# Editing an antibody Fv against a HicB-like antitoxin

The target was the HicB-like antitoxin of toxin-antitoxin system domain-containing protein.

Target sequence: MRDLITTAEIWKEGSMYTSYCPELDIASCGHTQEEARKNLREVIAIQLEETEKLGTLDDLLNESGYTREGNVIKTGKKIVCFEEIRIPVSIQ

Starting Fv, with the heavy chain (HC) and light chain (LC) each numbered sequentially: VH: QVQLVQSGAEVKKPGSSVKVSCKASGYNFLNYVINWVRQAPGQGLEYLGIIIPVEGFTNYNEKFKGRVTITADKSTSTAYMELSSLRSEDTAVYYCARNNELRIKHAYEKDVWGQGTMVTVSS VL: DVVMTQSPLSLPVTLGQPASISCRSSQSVVNFRGVNTLYWFQQRPGQSPRRLIYQASNRDSGVPDRFSGSGSGTDFTLKISRVEAEDVGVYYCMQNLHFTGTFGQGTKLEIK

Predicted structure:
Amino acid sequence: MRDLITTAEIWKEGSMYTSYCPELDIASCGHTQEEARKNLREVIAIQLEETEKLGTLDDLLNESGYTREGNVIKTGKKIVCFEEIRIPVSIQ
Amino acid sequence: QVQLVQSGAEVKKPGSSVKVSCKASGYNFLNYVINWVRQAPGQGLEYLGIIIPVEGFTNYNEKFKGRVTITADKSTSTAYMELSSLRSEDTAVYYCARNNELRIKHAYEKDVWGQGTMVTVSS
Amino acid sequence: DVVMTQSPLSLPVTLGQPASISCRSSQSVVNFRGVNTLYWFQQRPGQSPRRLIYQASNRDSGVPDRFSGSGSGTDFTLKISRVEAEDVGVYYCMQNLHFTGTFGQGTKLEIK
Repeated sequence: MRDLITTAEIWKEGSMYTSYCPELDIASCGHTQEEARKNLREVIAIQLEETEKLGTLDDLLNESGYTREGNVIKTGKKIVCFEEIRIPVSIQ
Repeated sequence: QVQLVQSGAEVKKPGSSVKVSCKASGYNFLNYVINWVRQAPGQGLEYLGIIIPVEGFTNYNEKFKGRVTITADKSTSTAYMELSSLRSEDTAVYYCARNNELRIKHAYEKDVWGQGTMVTVSS
Repeated sequence: DVVMTQSPLSLPVTLGQPASISCRSSQSVVNFRGVNTLYWFQQRPGQSPRRLIYQASNRDSGVPDRFSGSGSGTDFTLKISRVEAEDVGVYYCMQNLHFTGTFGQGTKLEIK
């Protein structure tokens, strides 16, 4: 097993936190940010182990934009920033 | 074939507890959410809660918080729902059901329901 | 909690005629990905429920094409274009926006 470096989005929706890996389209949730993050980590690991047992892991990784670099599997895309921007609009 | 097989009918006295089992087969138990739903005679469907078996994460309907406990045994691919302090209004058919909420693009996968477990609470 | 309200609760229909069931949620059921987390279930007499429609408008495999779902946000509709005798039962909408599910009250479809 190698290390996977990927994206975790954490969203607060009502009283719950939803966690999501956009590259793999895998979601989980939790009552706190840390629980949602932990649960997402474990769901991802189990899903990848399943695809390896089925012989479809390389297809999934390629379709999702991952590459292997030594002991690390990671995306080729890098998030530079997230911004909130203000746009005046003339709409009702 | 994907199946959820539930434990048999139970007759219980008020104030006792019931634990219903739901054994999964034909799929990887850890990849799916298990839901528990009940239906009193002549009534609609009512959610009890869910479990995500890989982490044991649970979320309960507030109506049942404090009385309901949902668990999973990864080694036997079995989910359990325990309802305590039973009352006559807890008489219902209890269902487990599986869906794929963990992969948003796989929501097309069919839901699978257990056959239901009748729990009768009477003195 | 998200409250799901169905209308009508009782729906007598003549065979071969269309049927329409409304479901309204107390708040938007659109998740962070823009997906309507709204589902329709059928329960035939004496049977476990069965999902018909997922994510508001997608038919499950094996569901006849006379069933269709529409709507978004808070207002949703299940339509049956031509009611058949096998369609008798109770229909439920359900949302599970944050893995928490709630059902509507159910609509009992009967043949006149």

All structures and binding effects described here were predicted by computation, and none was measured in the laboratory.

Trial 1. HC N28→H/L102→W changed two loops of the starting Fv, the initial working design. HC N28 had hydrogen-bonded to target E50, while HC L102 lay against target V43 and shared a backbone hydrogen bond with target A27. The pair was predicted to impair binding and was dropped. The variant could not be placed reliably on the target. Tryptophan may have crowded the backbone pairing, but either edit could have been responsible.

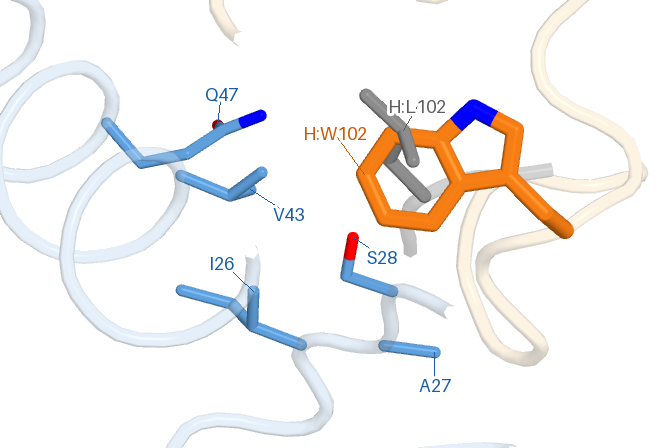
HC L102→W overlaid on the working design's pose near target A27 and V43, with the old side chain gray, the new one orange and target residues blue. Each close-up shows one of several predicted models, with close polar atoms joined by dashes; the text goes by what most predictions agree on, which may be fewer bonds.

Trial 2. HC F57→Y added a hydroxyl to a ring that rested against target M16, C29, G30, H31 and E35. Predicted affinity fell, and phenylalanine stayed. The new contacts were uncertain, but so closely surrounded a ring may have had little room for a polar group.

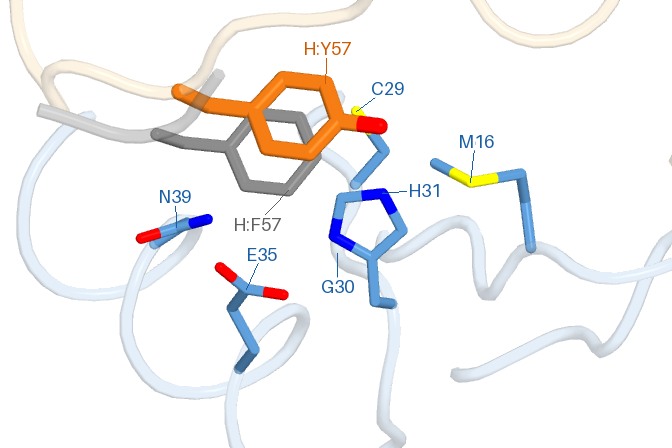
HC F57→Y among target M16, C29, G30, H31 and E35.

Trial 3. LC F32→V replaced a ring that touched target W11, E13, T18 and Y20, at a position whose backbone hydrogen-bonded to target E13. The edit was predicted to be damaging and was not kept. No dependable pose emerged, though valine probably could not reproduce the broad contact of a flat ring with the target's aromatic side chains.

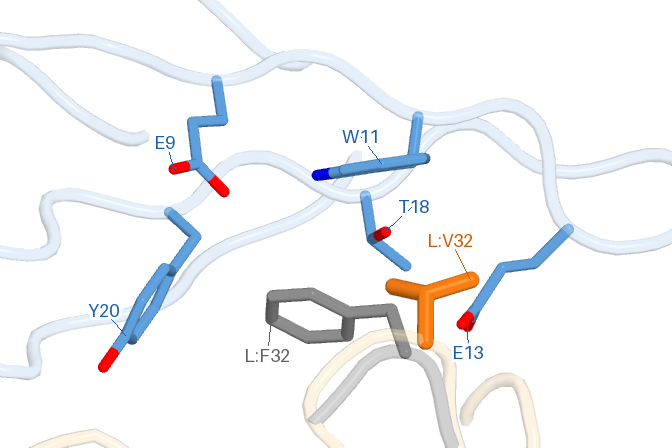
LC F32→V beside target W11, E13, T18 and Y20.

Trial 4. HC K105→D reversed the charge of a residue that touched target D25 and bonded to it through the backbone. The edit was predicted to be tolerated, without a gain, so lysine remained. Aspartate kept both contacts despite the neighboring like charge. LC R33 gained a salt bridge to target D25, while LC F32 lost its contacts with target E13. These shifts may have offset one another, and a backbone bond need not depend much on the side chain.

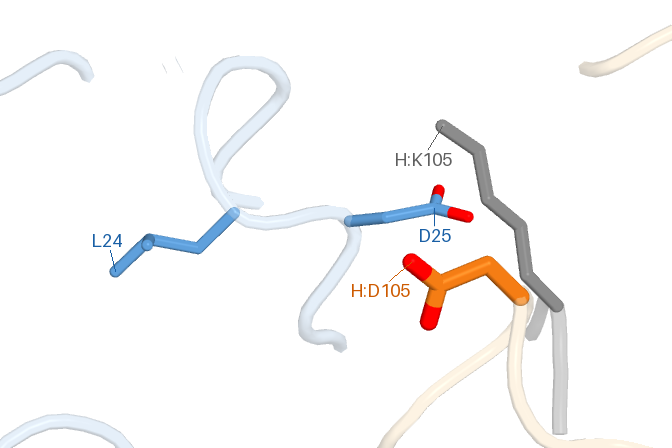
HC K105→D next to target L24 and D25.

Trial 5. HC F57→E/R103→G put an acid in place of the ring beside target M16 and C29, and removed an arginine that touched target I26 and Q47 and bonded to the target L24 backbone. Predicted affinity fell sharply, and both edits were discarded. The binding geometry was unresolved. Losing two large contact surfaces, perhaps with added loop flexibility from glycine, was a plausible cause.

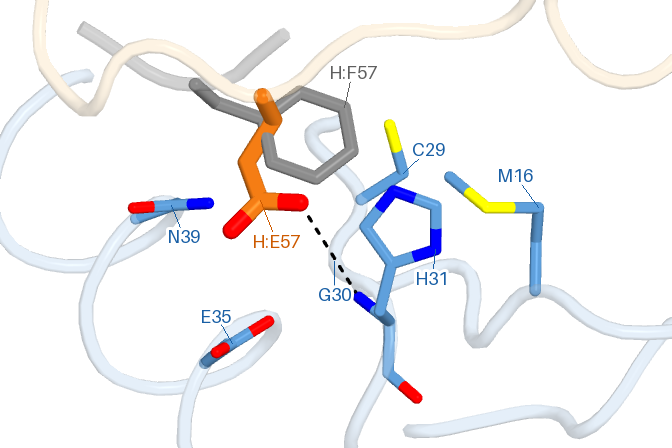
HC F57→E with target M16, C29, H31 and E35.

Trial 6. HC T58→V exchanged a hydroxyl for a methyl on a residue whose backbone bonded to target H31. Predicted binding was essentially unchanged, and the working design kept threonine. The bond survived, and the HC N31 backbone gained one to target Q47. The side chain at HC 58 probably contributed little.

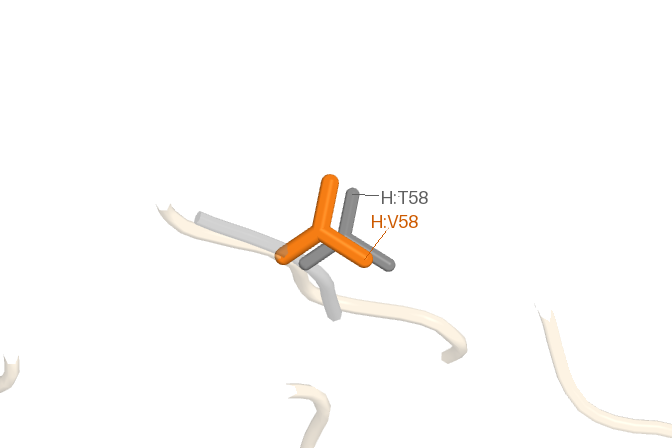
HC T58→V, with no target residue close enough to be drawn.

Trial 7. HC E55→Q neutralized a residue that touched target N39 and sat against the similarly charged target E42. Predicted affinity held about level, and the edit was not adopted. Glutamine hydrogen-bonded to target S28 and the target N39 backbone, and touched target N39 and V43. The contacts did not explain why removing an apparent repulsion brought no benefit.

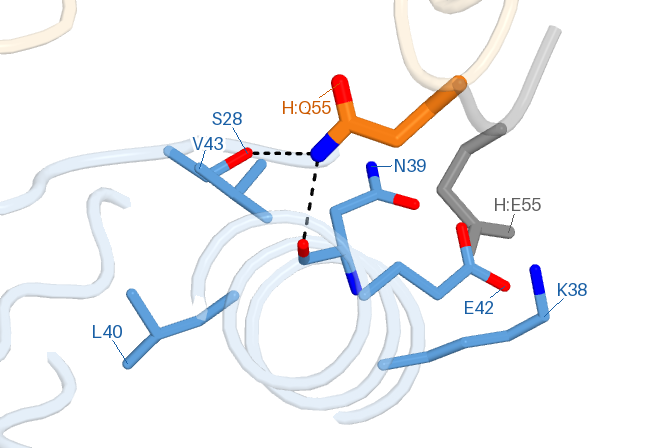
HC E55→Q near target S28, N39, E42 and V43.

Trial 8. HC N31→D/LC F99→Y altered an asparagine that only grazed target I46, Q47 and E50, and a phenylalanine that lay on target S28 and C29. The modelled interface deteriorated, so neither edit went forward. With no trustworthy pose, the cause remained open. Target E50 may have repelled the aspartate, or the tyrosine hydroxyl may have lacked a partner.

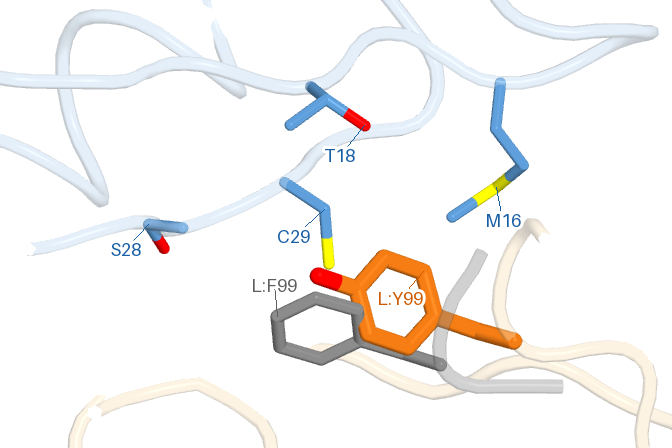
LC F99→Y facing target M16, T18, S28 and C29.

Trial 9. HC I52→F enlarged a residue in marginal contact with target S28 and C29. The edit was predicted to be neutral, and isoleucine was retained. The ring settled against target C29, but packing was lost between HC N28 and target E50, HC E55 and target E42, and HC R103 and target I26. The local gain may have been cancelled by those losses.

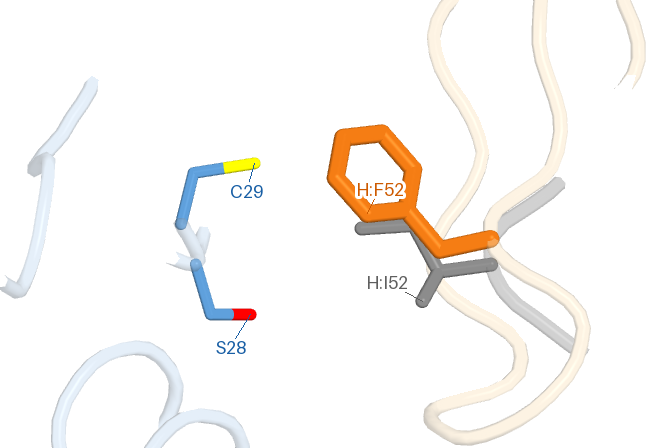
HC I52→F beside target S28 and C29.

Trial 10. LC F32→L substituted an aliphatic side chain for the ring beside target W11 and Y20. This was predicted to impair binding severely and was rejected. Its contacts could not be assigned. Because leucine is larger than valine yet fared worse, aromatic shape seemed to matter more here than hydrophobic bulk.

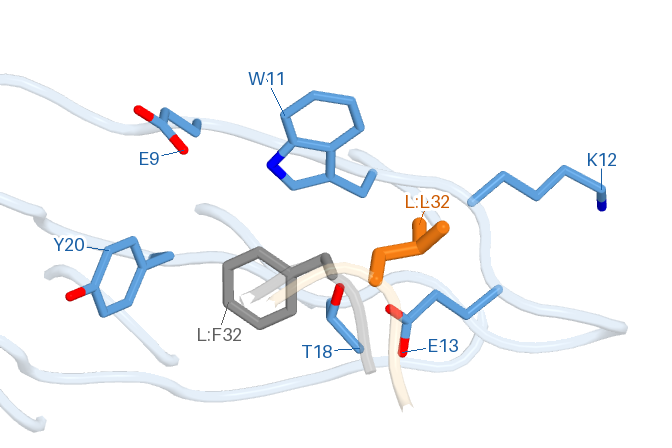
LC F32→L near target W11, E13, T18 and Y20.

Trial 11. HC N28→H/F57→R changed the hydrogen-bond partner of target E50 and the ring lying across target C29, G30 and H31. Predicted affinity declined, leaving the working design as it was. The pose was uncertain. A flexible, charged arginine may have covered the ring's site poorly, although its effect could not be separated from that of histidine.

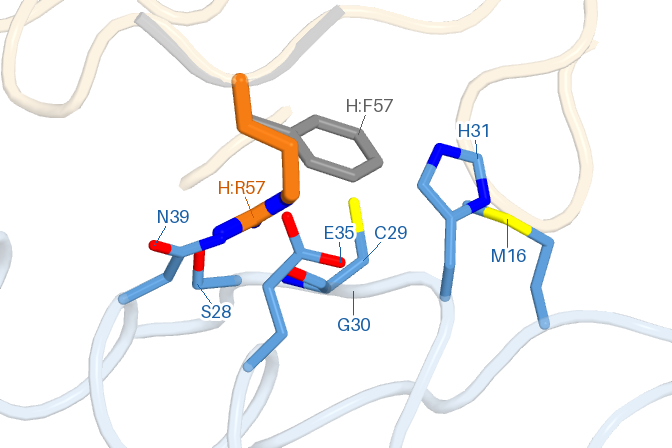
HC F57→R overlaid on the working design's pose among target M16, C29, H31 and E35.

Trial 12. HC I104→N introduced an amide at a residue that touched target Y20 and bonded through its backbone to target D25. The modelled interface worsened, and the edit was set aside. No reliable structure showed why, but asparagine was probably a poorer partner than a nonpolar side chain for the target's tyrosine ring.

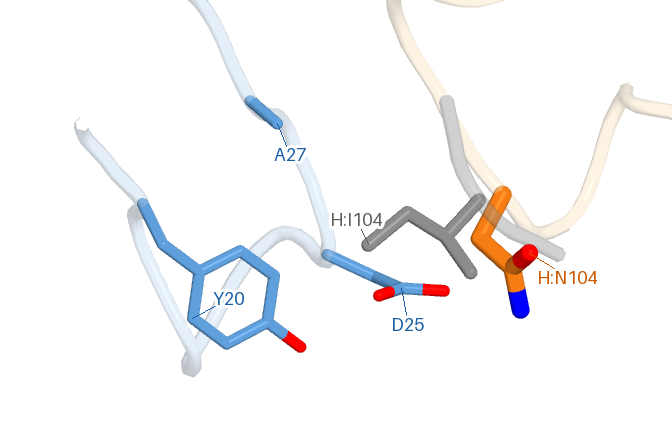
HC I104→N with target Y20, D25 and A27.

Trial 13. HC F57→H placed a smaller, more polar ring at the position touching target M16, C29, G30, H31 and E35. It was predicted to be damaging and was not retained. The contacts were again unclear. Taken with the tyrosine result, this suggested that aromaticity alone was insufficient and that the site favored a nonpolar ring.

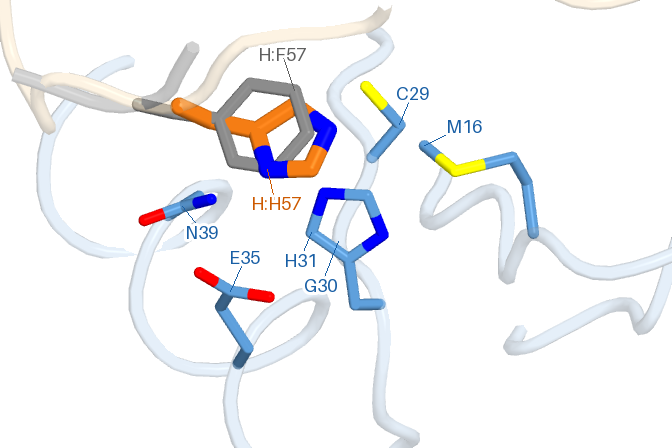
HC F57→H against target M16, C29, G30, H31 and E35.

Trial 14. HC K105→Y/LC F99→L replaced the lysine beside target D25 and the ring over target S28 and C29. Predicted affinity fell, and the pair was dropped. The variant had no well-defined pose. Since HC 105 had tolerated aspartate, loss of the LC ring was the likelier cause, though neither edit was tested alone.

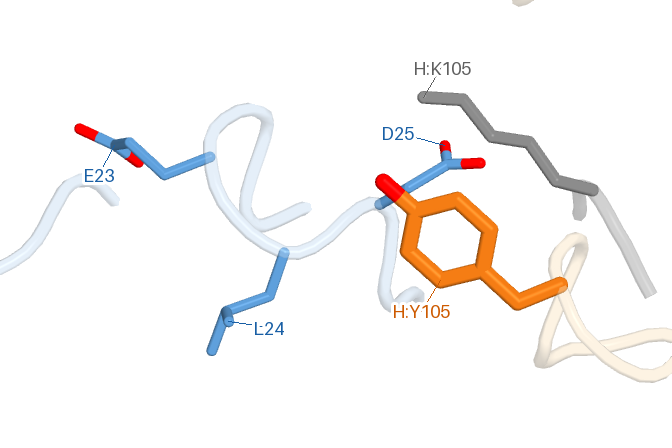
HC K105→Y alongside target E23, L24 and D25.

Trial 15. LC F32→K put a positive charge where the ring had met target W11, E13, T18 and Y20. The modelled interface deteriorated greatly, so phenylalanine stayed. Lysine could not be positioned with confidence. Any attraction to target E13 apparently failed to replace the aromatic packing, in keeping with the valine and leucine results.

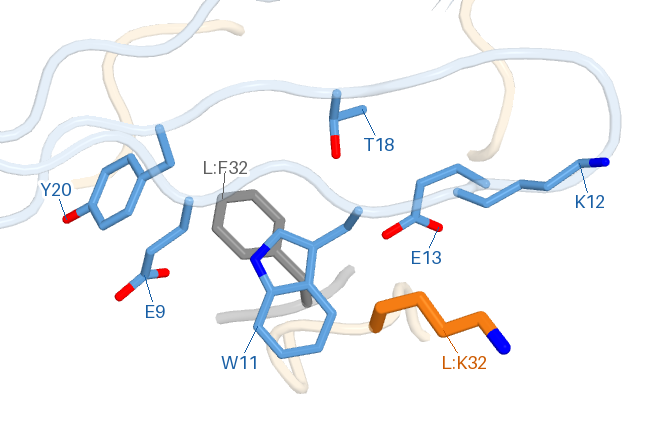
LC F32→K among target E9, W11, E13 and Y20.

Trial 16. HC N59→W/L102→W enlarged one residue that touched target M16 and another that met target A27 and V43. The combination was predicted to impair binding and was discarded. Its arrangement on the target was uncertain. Both variants carrying HC L102→W had lost ground, which hinted at crowding there, but each had also carried a second edit.

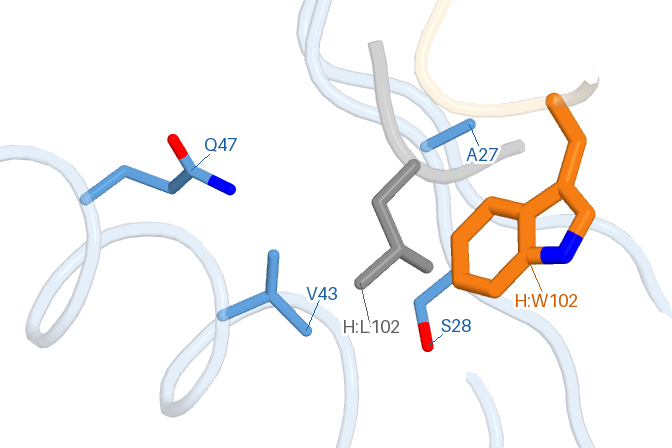
HC L102→W overlaid on the working design's pose beside target A27, S28, V43 and Q47.

Trial 17. HC I104→P/LC H98→S changed the isoleucine that met target Y20 and D25, and a histidine that rested against target E13. Predicted affinity rose, and both edits entered the working design. Proline lay against target Y20, D25 and A27. Serine touched target M16 and hydrogen-bonded to target T18 and to both the backbone and side chain of target E13. HC H106 also gained a bond to target D25, while HC R103 lost contact with target I26. Proline may have stiffened the loop while preserving nonpolar contact, and the small serine may have fitted its polar surroundings better, but their contributions were not separated.

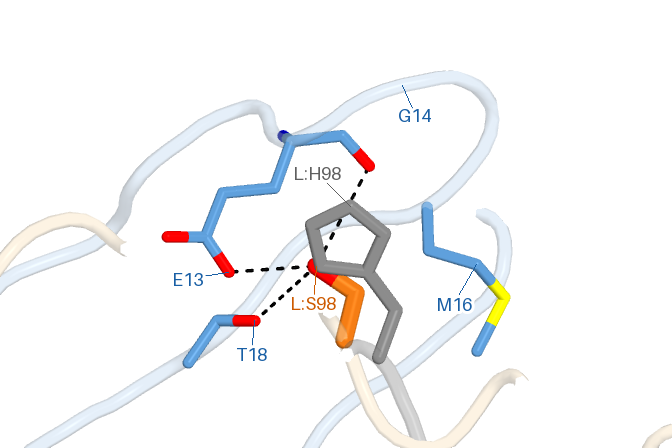
LC H98→S near target E13, G14, M16 and T18.

Trial 18. LC F99→W, made in the new working design, enlarged the ring over target S28 and C29. The edit was predicted to be advantageous and was kept. Tryptophan preserved those contacts, reached target M16 and A27, and hydrogen-bonded to target T18. LC L97 came against target E13, although LC S98 lost its bond to that side chain. The indole probably helped by combining a wider surface with a suitably placed donor, a combination that neither tyrosine nor leucine would reproduce.

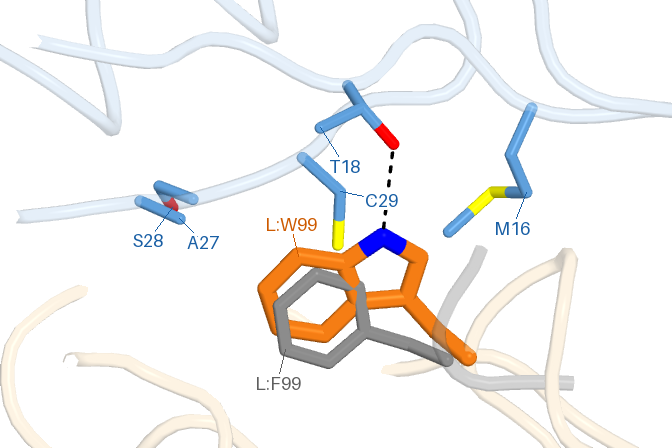
LC F99→W with target M16, T18, A27, S28 and C29.

The best design of the series carried HC I104→P/LC H98→S/LC F99→W. Its predicted binding was far better than that of the starting Fv, and its interface was modelled with moderate confidence.

Final sequence: VH: QVQLVQSGAEVKKPGSSVKVSCKASGYNFLNYVINWVRQAPGQGLEYLGIIIPVEGFTNYNEKFKGRVTITADKSTSTAYMELSSLRSEDTAVYYCARNNELRPKHAYEKDVWGQGTMVTVSS VL: DVVMTQSPLSLPVTLGQPASISCRSSQSVVNFRGVNTLYWFQQRPGQSPRRLIYQASNRDSGVPDRFSGSGSGTDFTLKISRVEAEDVGVYYCMQNLSWTGTFGQGTKLEIK

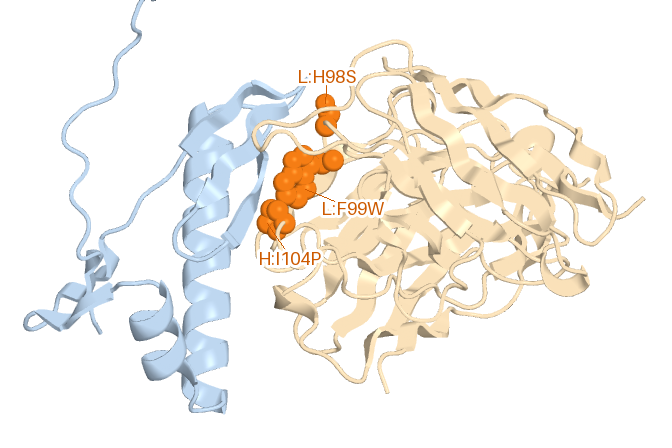
The whole final complex, with the target pale blue, the binder pale orange and the side chains that differ from the start as orange spheres.

Overall, the predictions favored a binder that laid aromatic side chains on the target's strands. They favored phenylalanine at LC 32 against target W11 and Y20, phenylalanine at HC 57 across target M16 and C29 to H31, and tryptophan at LC 99, covering target A27 to C29 and bonding to target T18. Proline at HC 104 and a small hydrogen-bonding serine at LC 98 were favored as a pair. The best model also retained backbone bonds from HC L102 to target A27 and from HC K105 to target D25, along with contacts to the target helix through HC N28, V54, E55 and R103.

The predictions argued against aliphatic or charged replacements at LC 32, more polar residues at HC 57 and asparagine at HC 104. Tryptophan at HC 102, histidine at HC 28 and glycine at HC 103 were also suspect, though only from paired edits. The single edits at HC 52, 55, 58 and 105 were tolerated without predicted gain, so an added contact or a relieved charge clash was not by itself enough to improve the modelled interface.